A nanobody against the sulfur reduction protein DsrE

A glutamate projects from a helix of the sulfur reduction protein DsrE, our target, and faces the backbone of the starting nanobody's CDR2 loop. All structures and binding effects described here come from computation, and none has been measured.

Target sequence: MPTNGSLQPVILHASDDGSDVERGLRLGKSIESNQQCSDSVFLVINHTAITAAPSIHREDIPAGVGVYACATALSTHKIAQESLDPAIHVVPSGIVFIAEQQRNQAFYIRL

Starting binder sequence: DVQLVESGGGLVQPGGSLRLSCAASESLSRFLRMAWYRQGPGEQRELVAVIYLYDDPEYADSVKGRFTISRDNAKNMVYLLMSNLRPEDTAVYYCNRSPRAPWGQGTQVTVSS

The predicted pose of the binder on its target:
Amino acid sequence: MPTNGSLQPVILHASDDGSDVERGLRLGKSIESNQQCSDSVFLVINHTAITAAPSIHREDIPAGVGVYACATALSTHKIAQESLDPAIHVVPSGIVFIAEQQRNQAFYIRL
Amino acid sequence: DVQLVESGGGLVQPGGSLRLSCAASESLSRFLRMAWYRQGPGEQRELVAVIYLYDDPEYADSVKGRFTISRDNAKNMVYLLMSNLRPEDTAVYYCNRSPRAPWGQGTQVTVSS
């Protein structure tokens, strides 16, 4: 019965491999297009899925989808942050970023 | 920006086969997806097939079961194998990574008896 308030973001968490990232971009477009769900999506990438980050370009990111790469995961996999397309947001920790958004009532979906 | 050159088009009879090639100027592993599009006379450009770096390919309903997209990373090539061609498949075919990226010249496929 309680509502979540309006226009809360949806978090899509890509953690296991690059296919999670590819699915996240496709699903993010679908969620953003559904005006009854949300008009904003945060695709958060960490762990092994981070290996797909260098292959993401601005043209791959749908409108209303923000891509967030975990700096710890990038460092662990020896991926230079400056090698990423500038449209990708780098956050110090993907898990902390997710937790912060959930405190602000974002919905969470593990891919 | 990556340069993409389409080739392999031509005139074929209905029921025939043709393989289109897309040569990329850089490693395909730098791109999450590559796709084939087509544009028939007076029509809007439409997506035909998508190949991903990690996930299974996707196809437009009109070509499922007849067309196969593939890639050869060693040669930096993306292919579109078209089988059981129909007159409705007549179009200029384009290879691109995104509809927002620059388009090449394409390659003409004409299916006619």
């Amino acid at each position: 019965m309680p509502t979540n308030g309006s226009l809360q973001p949806v978090i899509l968490h890509a953690s296991d491999d690059g296919s999670d990232v590819e699915r996240g971009l496709r699903l993010g477009k679908s969620i953003e297009s559904n005006q009854q769900c949300s008009d904003s999506v945060f695709l958060v990438i960490n762990h092994t899925a981070i290996t797909a980050a260098p292959s993401i370009h601005r043209e791959d990111i749908p409108a209303g989808v923000g891509v967030y790469a975990c700096a710890t995961a990038l460092s662990t996999h020896k991926i230079a942050q400056e090698s990423l397309d500038p449209a990708i947001h780098v956050v110090p920790s993907g898990i902390v970023f997710i937790a912060e958004q959930q405190r602000n009532q974002a919905f969470y979906i593990r891919l | 920006d990556v340069q993409l050159v389409e080739s392999g088009g031509g005139l074929v009879q209905p029921g025939g086969s043709l393989r289109l090639s897309c040569a990329a100027s850089e490693s395909l592993s730098r791109f999450l997806r590559m796709a084939w599009y087509r544009q028939g006379p007076g029509e809007q450009r439409e997506l035909v097939a998508v190949i991903y770096l990690y996930d299974d390919p996707e196809y437009a309903d009109s070509v499922k079961g007849r067309f196969t997209i593939s890639r050869d990373n060693a040669k930096n090539m993306v292919y579109l194998l078209m089988s059981n061609l129909r007159p409705e498949d007549t179009a200029v075919y384009y290879c691109n990574r995104s509809p927002r990226a620059p388009w090449g010249q394409g390659t003409q496929v004409t299916v006619s008896s």

Numbering is sequential along each chain and follows no antibody scheme. The glutamate is target E22, with R26 one helical turn away. Binder CDR1 lies against target S55, I56 and H57, while CDR3 reaches target E59. Each round changes the running best, initially the starting binder.

1. R97→S + R100→I is predicted to bind worse. Binder R97 had formed a salt bridge with target E59, while binder R100 only grazed target R58 and I61. The variant cannot be placed reliably. Losing the charge pair is a plausible cause, though the changes are not tested separately.

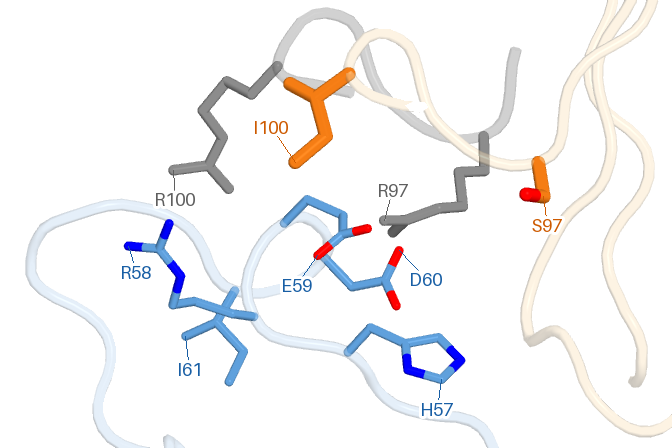
R97→S + R100→I near target R58, E59 and I61, with old side chains gray, new ones orange and target residues blue. In every panel, a dashed line is a polar contact in that particular model; a bond that most other predictions lack is treated as absent in the text.

2. Y52→S + Y54→H underperforms in silico. In the running best, binder Y52 rests against target E22 and R26, and binder Y54 covers target G18, S19, E22 and A52. Smaller, more polar side chains may cover this surface poorly, but no dependable pose shows their contacts.

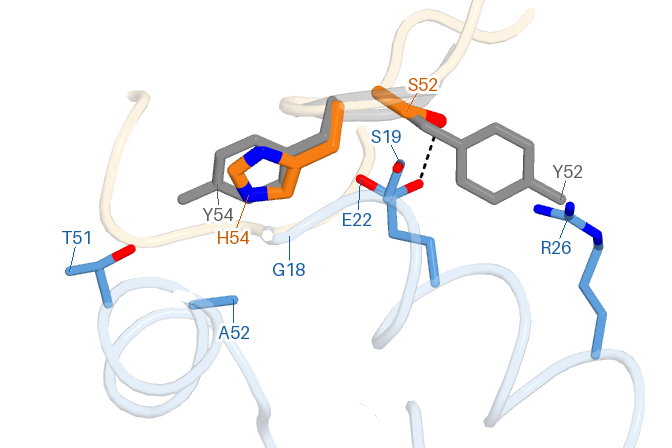
Y52→S + Y54→H beside target G18, S19, E22, R26 and A52.

3. Y54→G + E58→D is computed to be unfavorable. Glycine removes the ring of binder Y54, and aspartate shortens the acid with which binder E58 reaches target R26. Either loss could matter, and the variant's placement is uncertain.

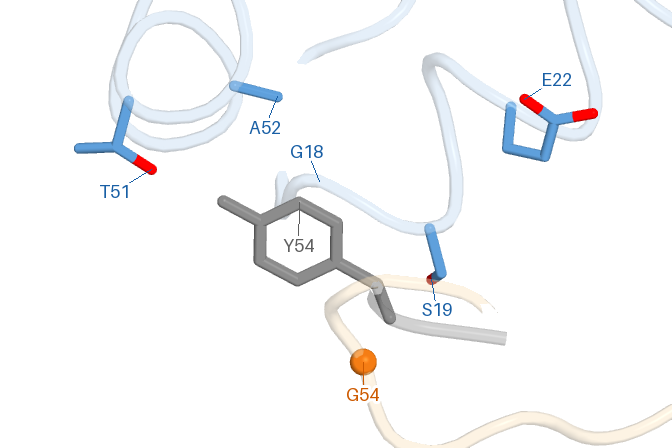
Y54→G with target G18, S19, E22 and A52.

4. With R33→S + L53→M, the nanobody is expected to be a weaker binder. Binder R33 had only brushed target D60, and binder L53 hydrogen-bonded to target E22 through its backbone, which methionine also has. With no trustworthy new pose, these contacts do not explain the result.

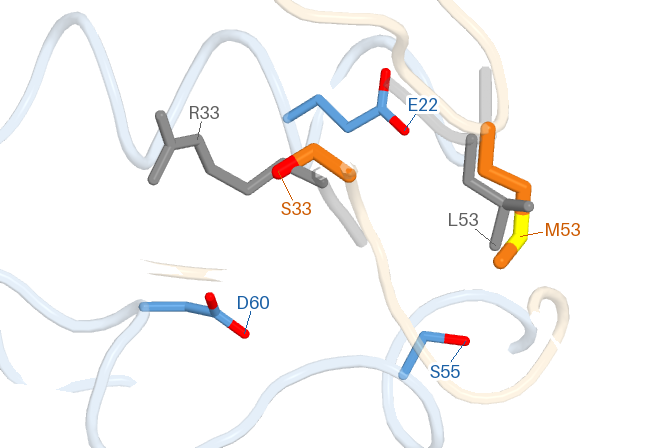
R33→S + L53→M near target E22, S55 and D60.

5. F31→Y + A101→P leaves predicted binding about the same. Either ring at binder position 31 lies against target H57, and position 101 makes no lasting contact before or after. Binder Y52 slips off target R26, and binder D55 off target S19, at no evident net cost. The changes are not kept.

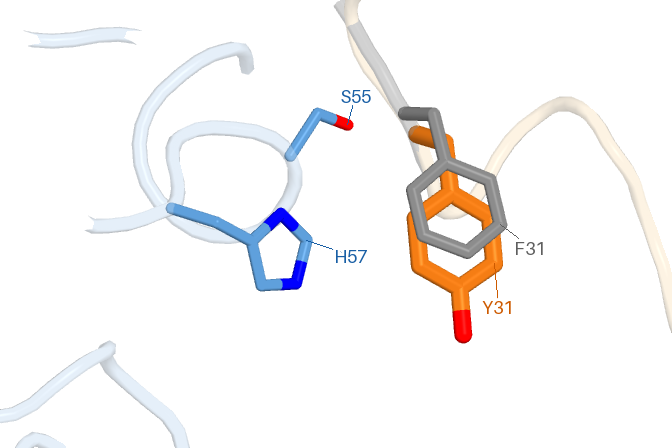
F31→Y beside target S55 and H57.

6. L53→G is predicted to bind worse. The hydrogen bond from binder L53 to target E22 needs no side chain, yet the glycine variant has no well-defined pose. Glycine here may loosen the loop that presents that backbone. The starting binder remains the running best.

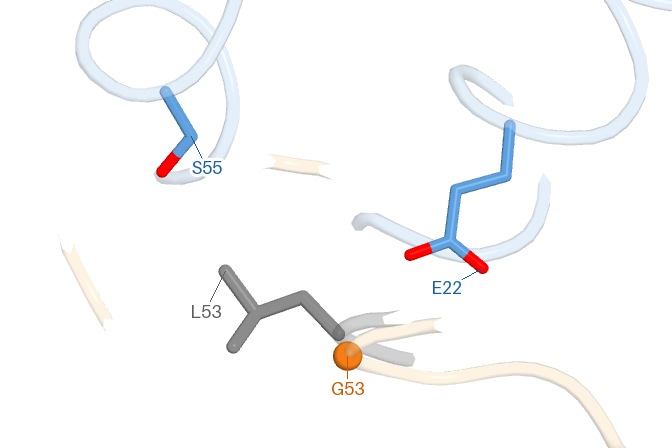
L53→G with target E22 and S55.

7. L53→K + R100→T outperforms in silico and becomes the running best. Binder K53 keeps the backbone bond to target E22 and adds a hydrogen bond to target S55, while binder T100 merely skims target E59. Binder D55 loses its contact with target S19 and its backbone bond to target E22, but also stops crowding that like charge. The new bond and reduced repulsion may both help, though neither change is isolated.

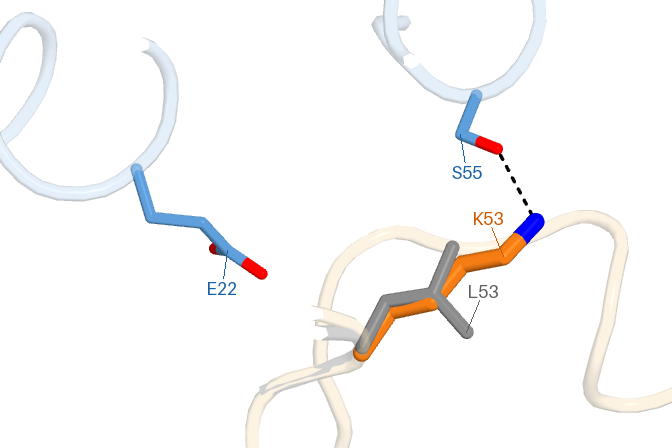
L53→K with target E22 and S55.

8. R33→K + Y52→K is computed to be roughly neutral and is not kept. Binder R33 by now forms a salt bridge with target D60, which lysine preserves. Binder K52 trades ring packing for a positive charge near target R26, and binder K53 and Y54 lose their hold on target E22. The contacts do not explain why this costs so little.

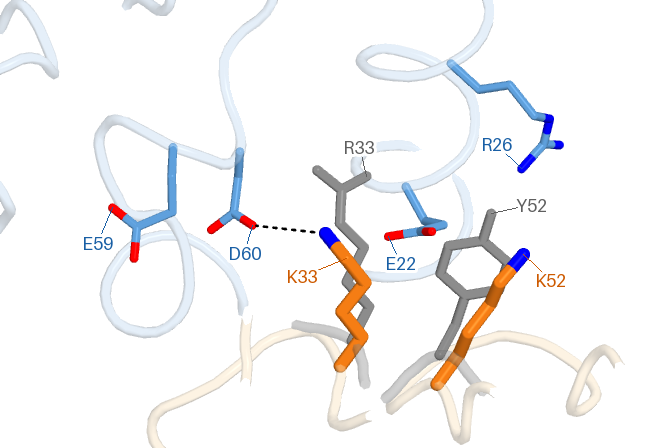
R33→K + Y52→K near target E22, R26 and D60.

9. Y52→F performs about level with the running best in silico, so tyrosine stays. Binder F52 still meets target E22 but leaves target R26. Binder K53 and Y54 again lose their backbone bonds to target E22, while binder R33 gains a salt bridge to it, perhaps in compensation.

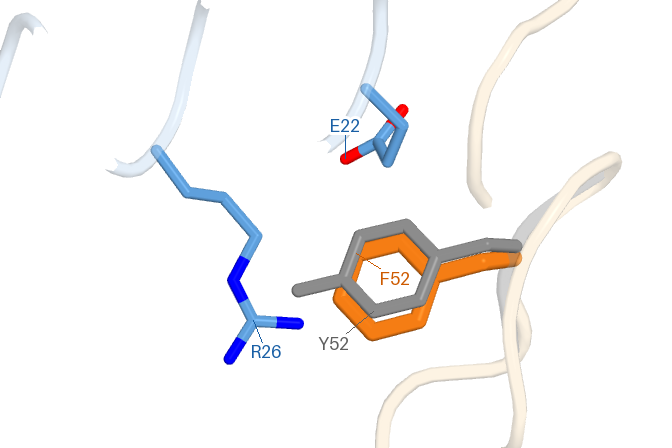
Y52→F beside target E22 and R26.

10. S29→N + P99→D is expected to give a stronger binder, and both changes carry forward. Binder position 29 only grazes target S55, before and after. Binder D99 comes just within reach of target K29, where proline had no steady contact. Charge attraction is a reasonable inference, but such faint contacts cannot assign the credit.

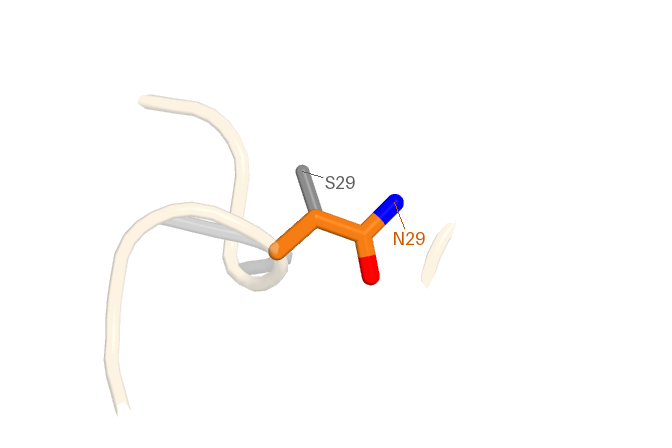
S29→N, with no target residue near enough to be drawn.

11. Y52→L + E58→F is predicted to bind about as well as the running best, which stands. Binder L52 touches target E22 but no longer R26. Binder F58 lies against target R26 in place of a salt bridge, and binder R33 loses its bridge to target D60. Packing against arginine may partly substitute for pairing with its charge.

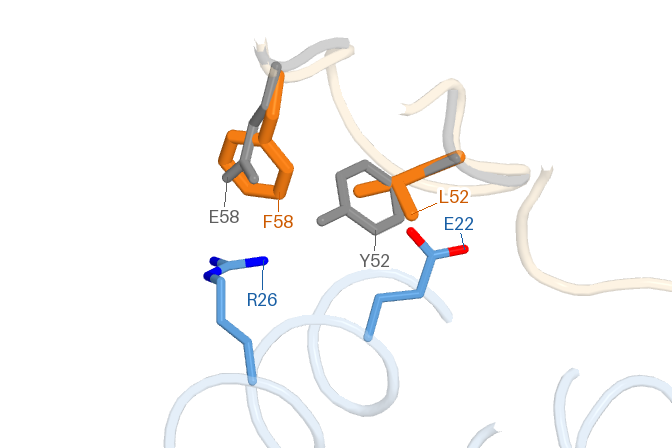
Y52→L + E58→F beside target E22 and R26.

12. D56→E makes little computed difference and is not kept. Neither acid at binder position 56 holds a stable contact with the target, which fits the result.

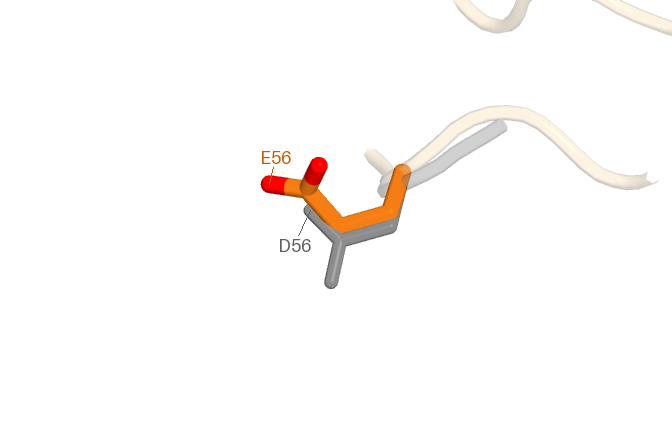
D56→E, with no target residue close enough to show.

13. L32→D + Y54→L is computed to be strongly unfavorable. Binder L32 had nestled among target E22, S55, I56 and D60, so aspartate would put a negative charge between acids. Leucine also removes binder Y54's ring from the target helices. Both are plausible causes, but the variant has no reliable pose.

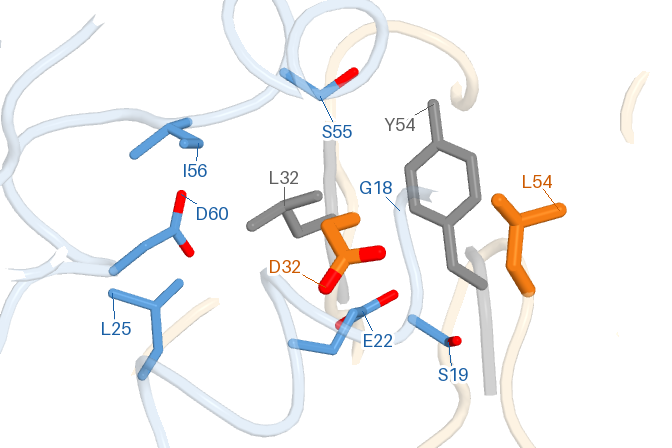
L32→D + Y54→L laid onto the earlier design's pose, near target G18, E22, S55, I56 and D60.

14. F31→D is predicted to bind far worse. Binder D31 hydrogen-bonds to target H57 where the ring had packed. Binder L32 and R33 lose contact with target D60, and binder R97 loses its salt bridge to target E59. This single change suggests that a hydrogen bond cannot replace the ring, and that added negative charge may unsettle the binder at this acidic stretch.

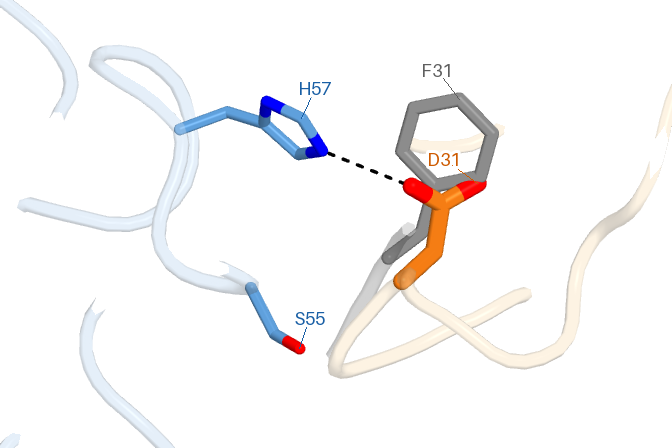
F31→D beside target S55 and H57.

15. L32→F + Y54→F underperforms by a wide margin in silico. Phenylalanine may be too bulky for binder L32's place against target S55 and I56, while binder Y54, which lay over target G18 and S19, loses its hydroxyl. No convincing pose emerges, and the effects cannot be separated.

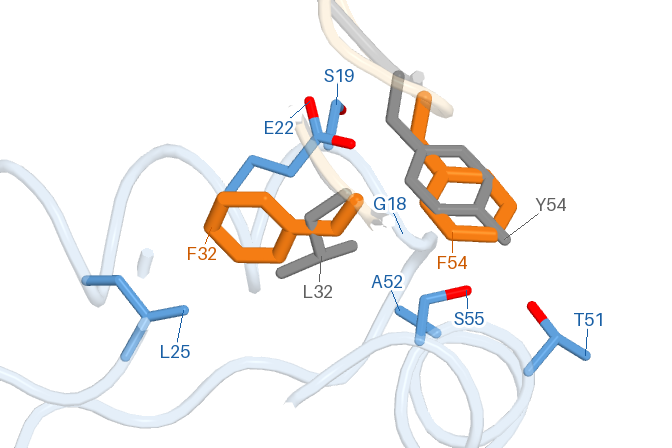
L32→F + Y54→F near target G18, S19, E22, A52 and S55.

16. With Y52→L + R97→Y, the design is expected to be a much weaker binder. Its placement is unresolved, but tyrosine cannot reproduce binder R97's salt bridge to target E59. Binder L52 was tolerated in round 11, beside a different change, so suspicion falls mainly on losing the arginine.

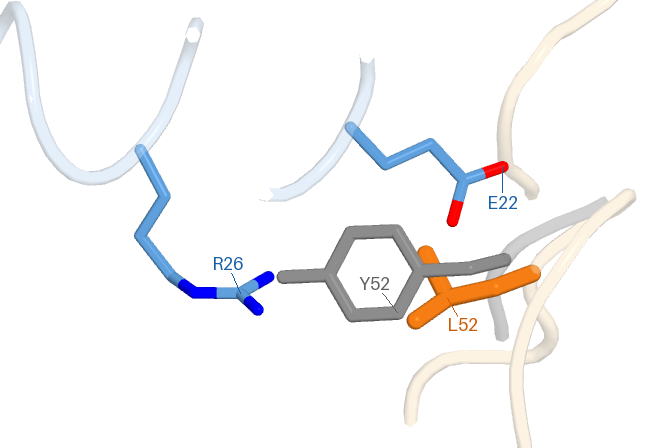
Y52→L beside target E22 and R26.

17. D55→G is computed to be favorable and is kept. Binder D55 had a salt bridge to target R26, whereas G55 offers a backbone hydrogen bond to target E22. Binder E58 now rests against target R26 as binder Y52 leaves it, and binder L32 leaves target D60. A flexible, uncharged residue probably lets the loop approach the target glutamate without repulsion.

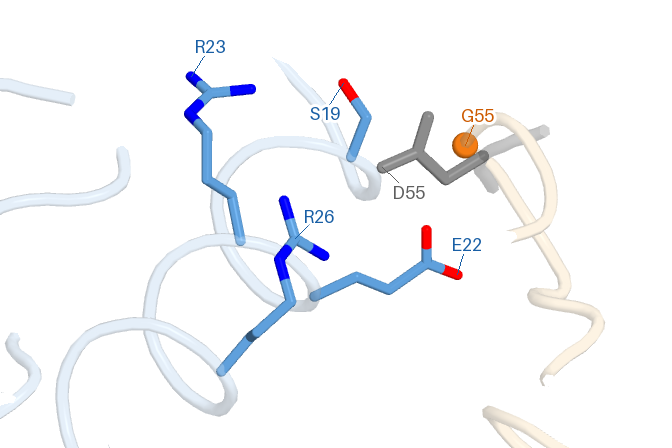
D55→G near target S19, E22, R23 and R26.

The best design overall comes from round 17 and carries S29→N + L53→K + D55→G + P99→D + R100→T. It is predicted to bind far better than the start, with moderate confidence in the modelled interface.

Final binder sequence: DVQLVESGGGLVQPGGSLRLSCAASESLNRFLRMAWYRQGPGEQRELVAVIYKYGDPEYADSVKGRFTISRDNAKNMVYLLMSNLRPEDTAVYYCNRSDTAPWGQGTQVTVSS

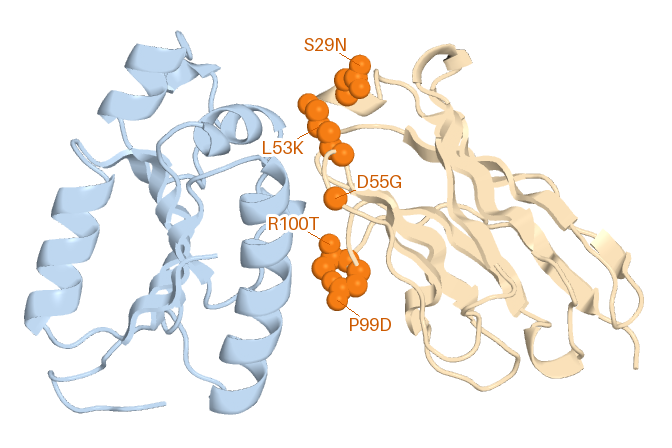
The whole final complex, with the target pale blue, the binder pale orange and side chains that differ from the start as orange spheres.

The predictions favor a binder that meets target E22 with CDR2 backbone at positions 53 to 55. In the best design, binder K53 also reaches target S55, Y54 covers target G18, S19 and A52, and glycine replaces the acid at 55. They also favor an aromatic ring at binder position 31 against target H57, and leucine at 32 against target S55 and I56. Support for binder L32, Y54 and R97 comes only from paired changes.

Around this core, the final model pairs opposite charges: binder R97 with target E59 and D60, binder R33 with target D60, binder E58 with target R26, and binder D99 with target K29. Binder positions 52, 56 and 58 tolerate some substitution. The predictions argue against aspartate at binder position 31 and glycine at 53 and, less directly, against an acid or a bulky ring at 32 and replacing Y54 or R97.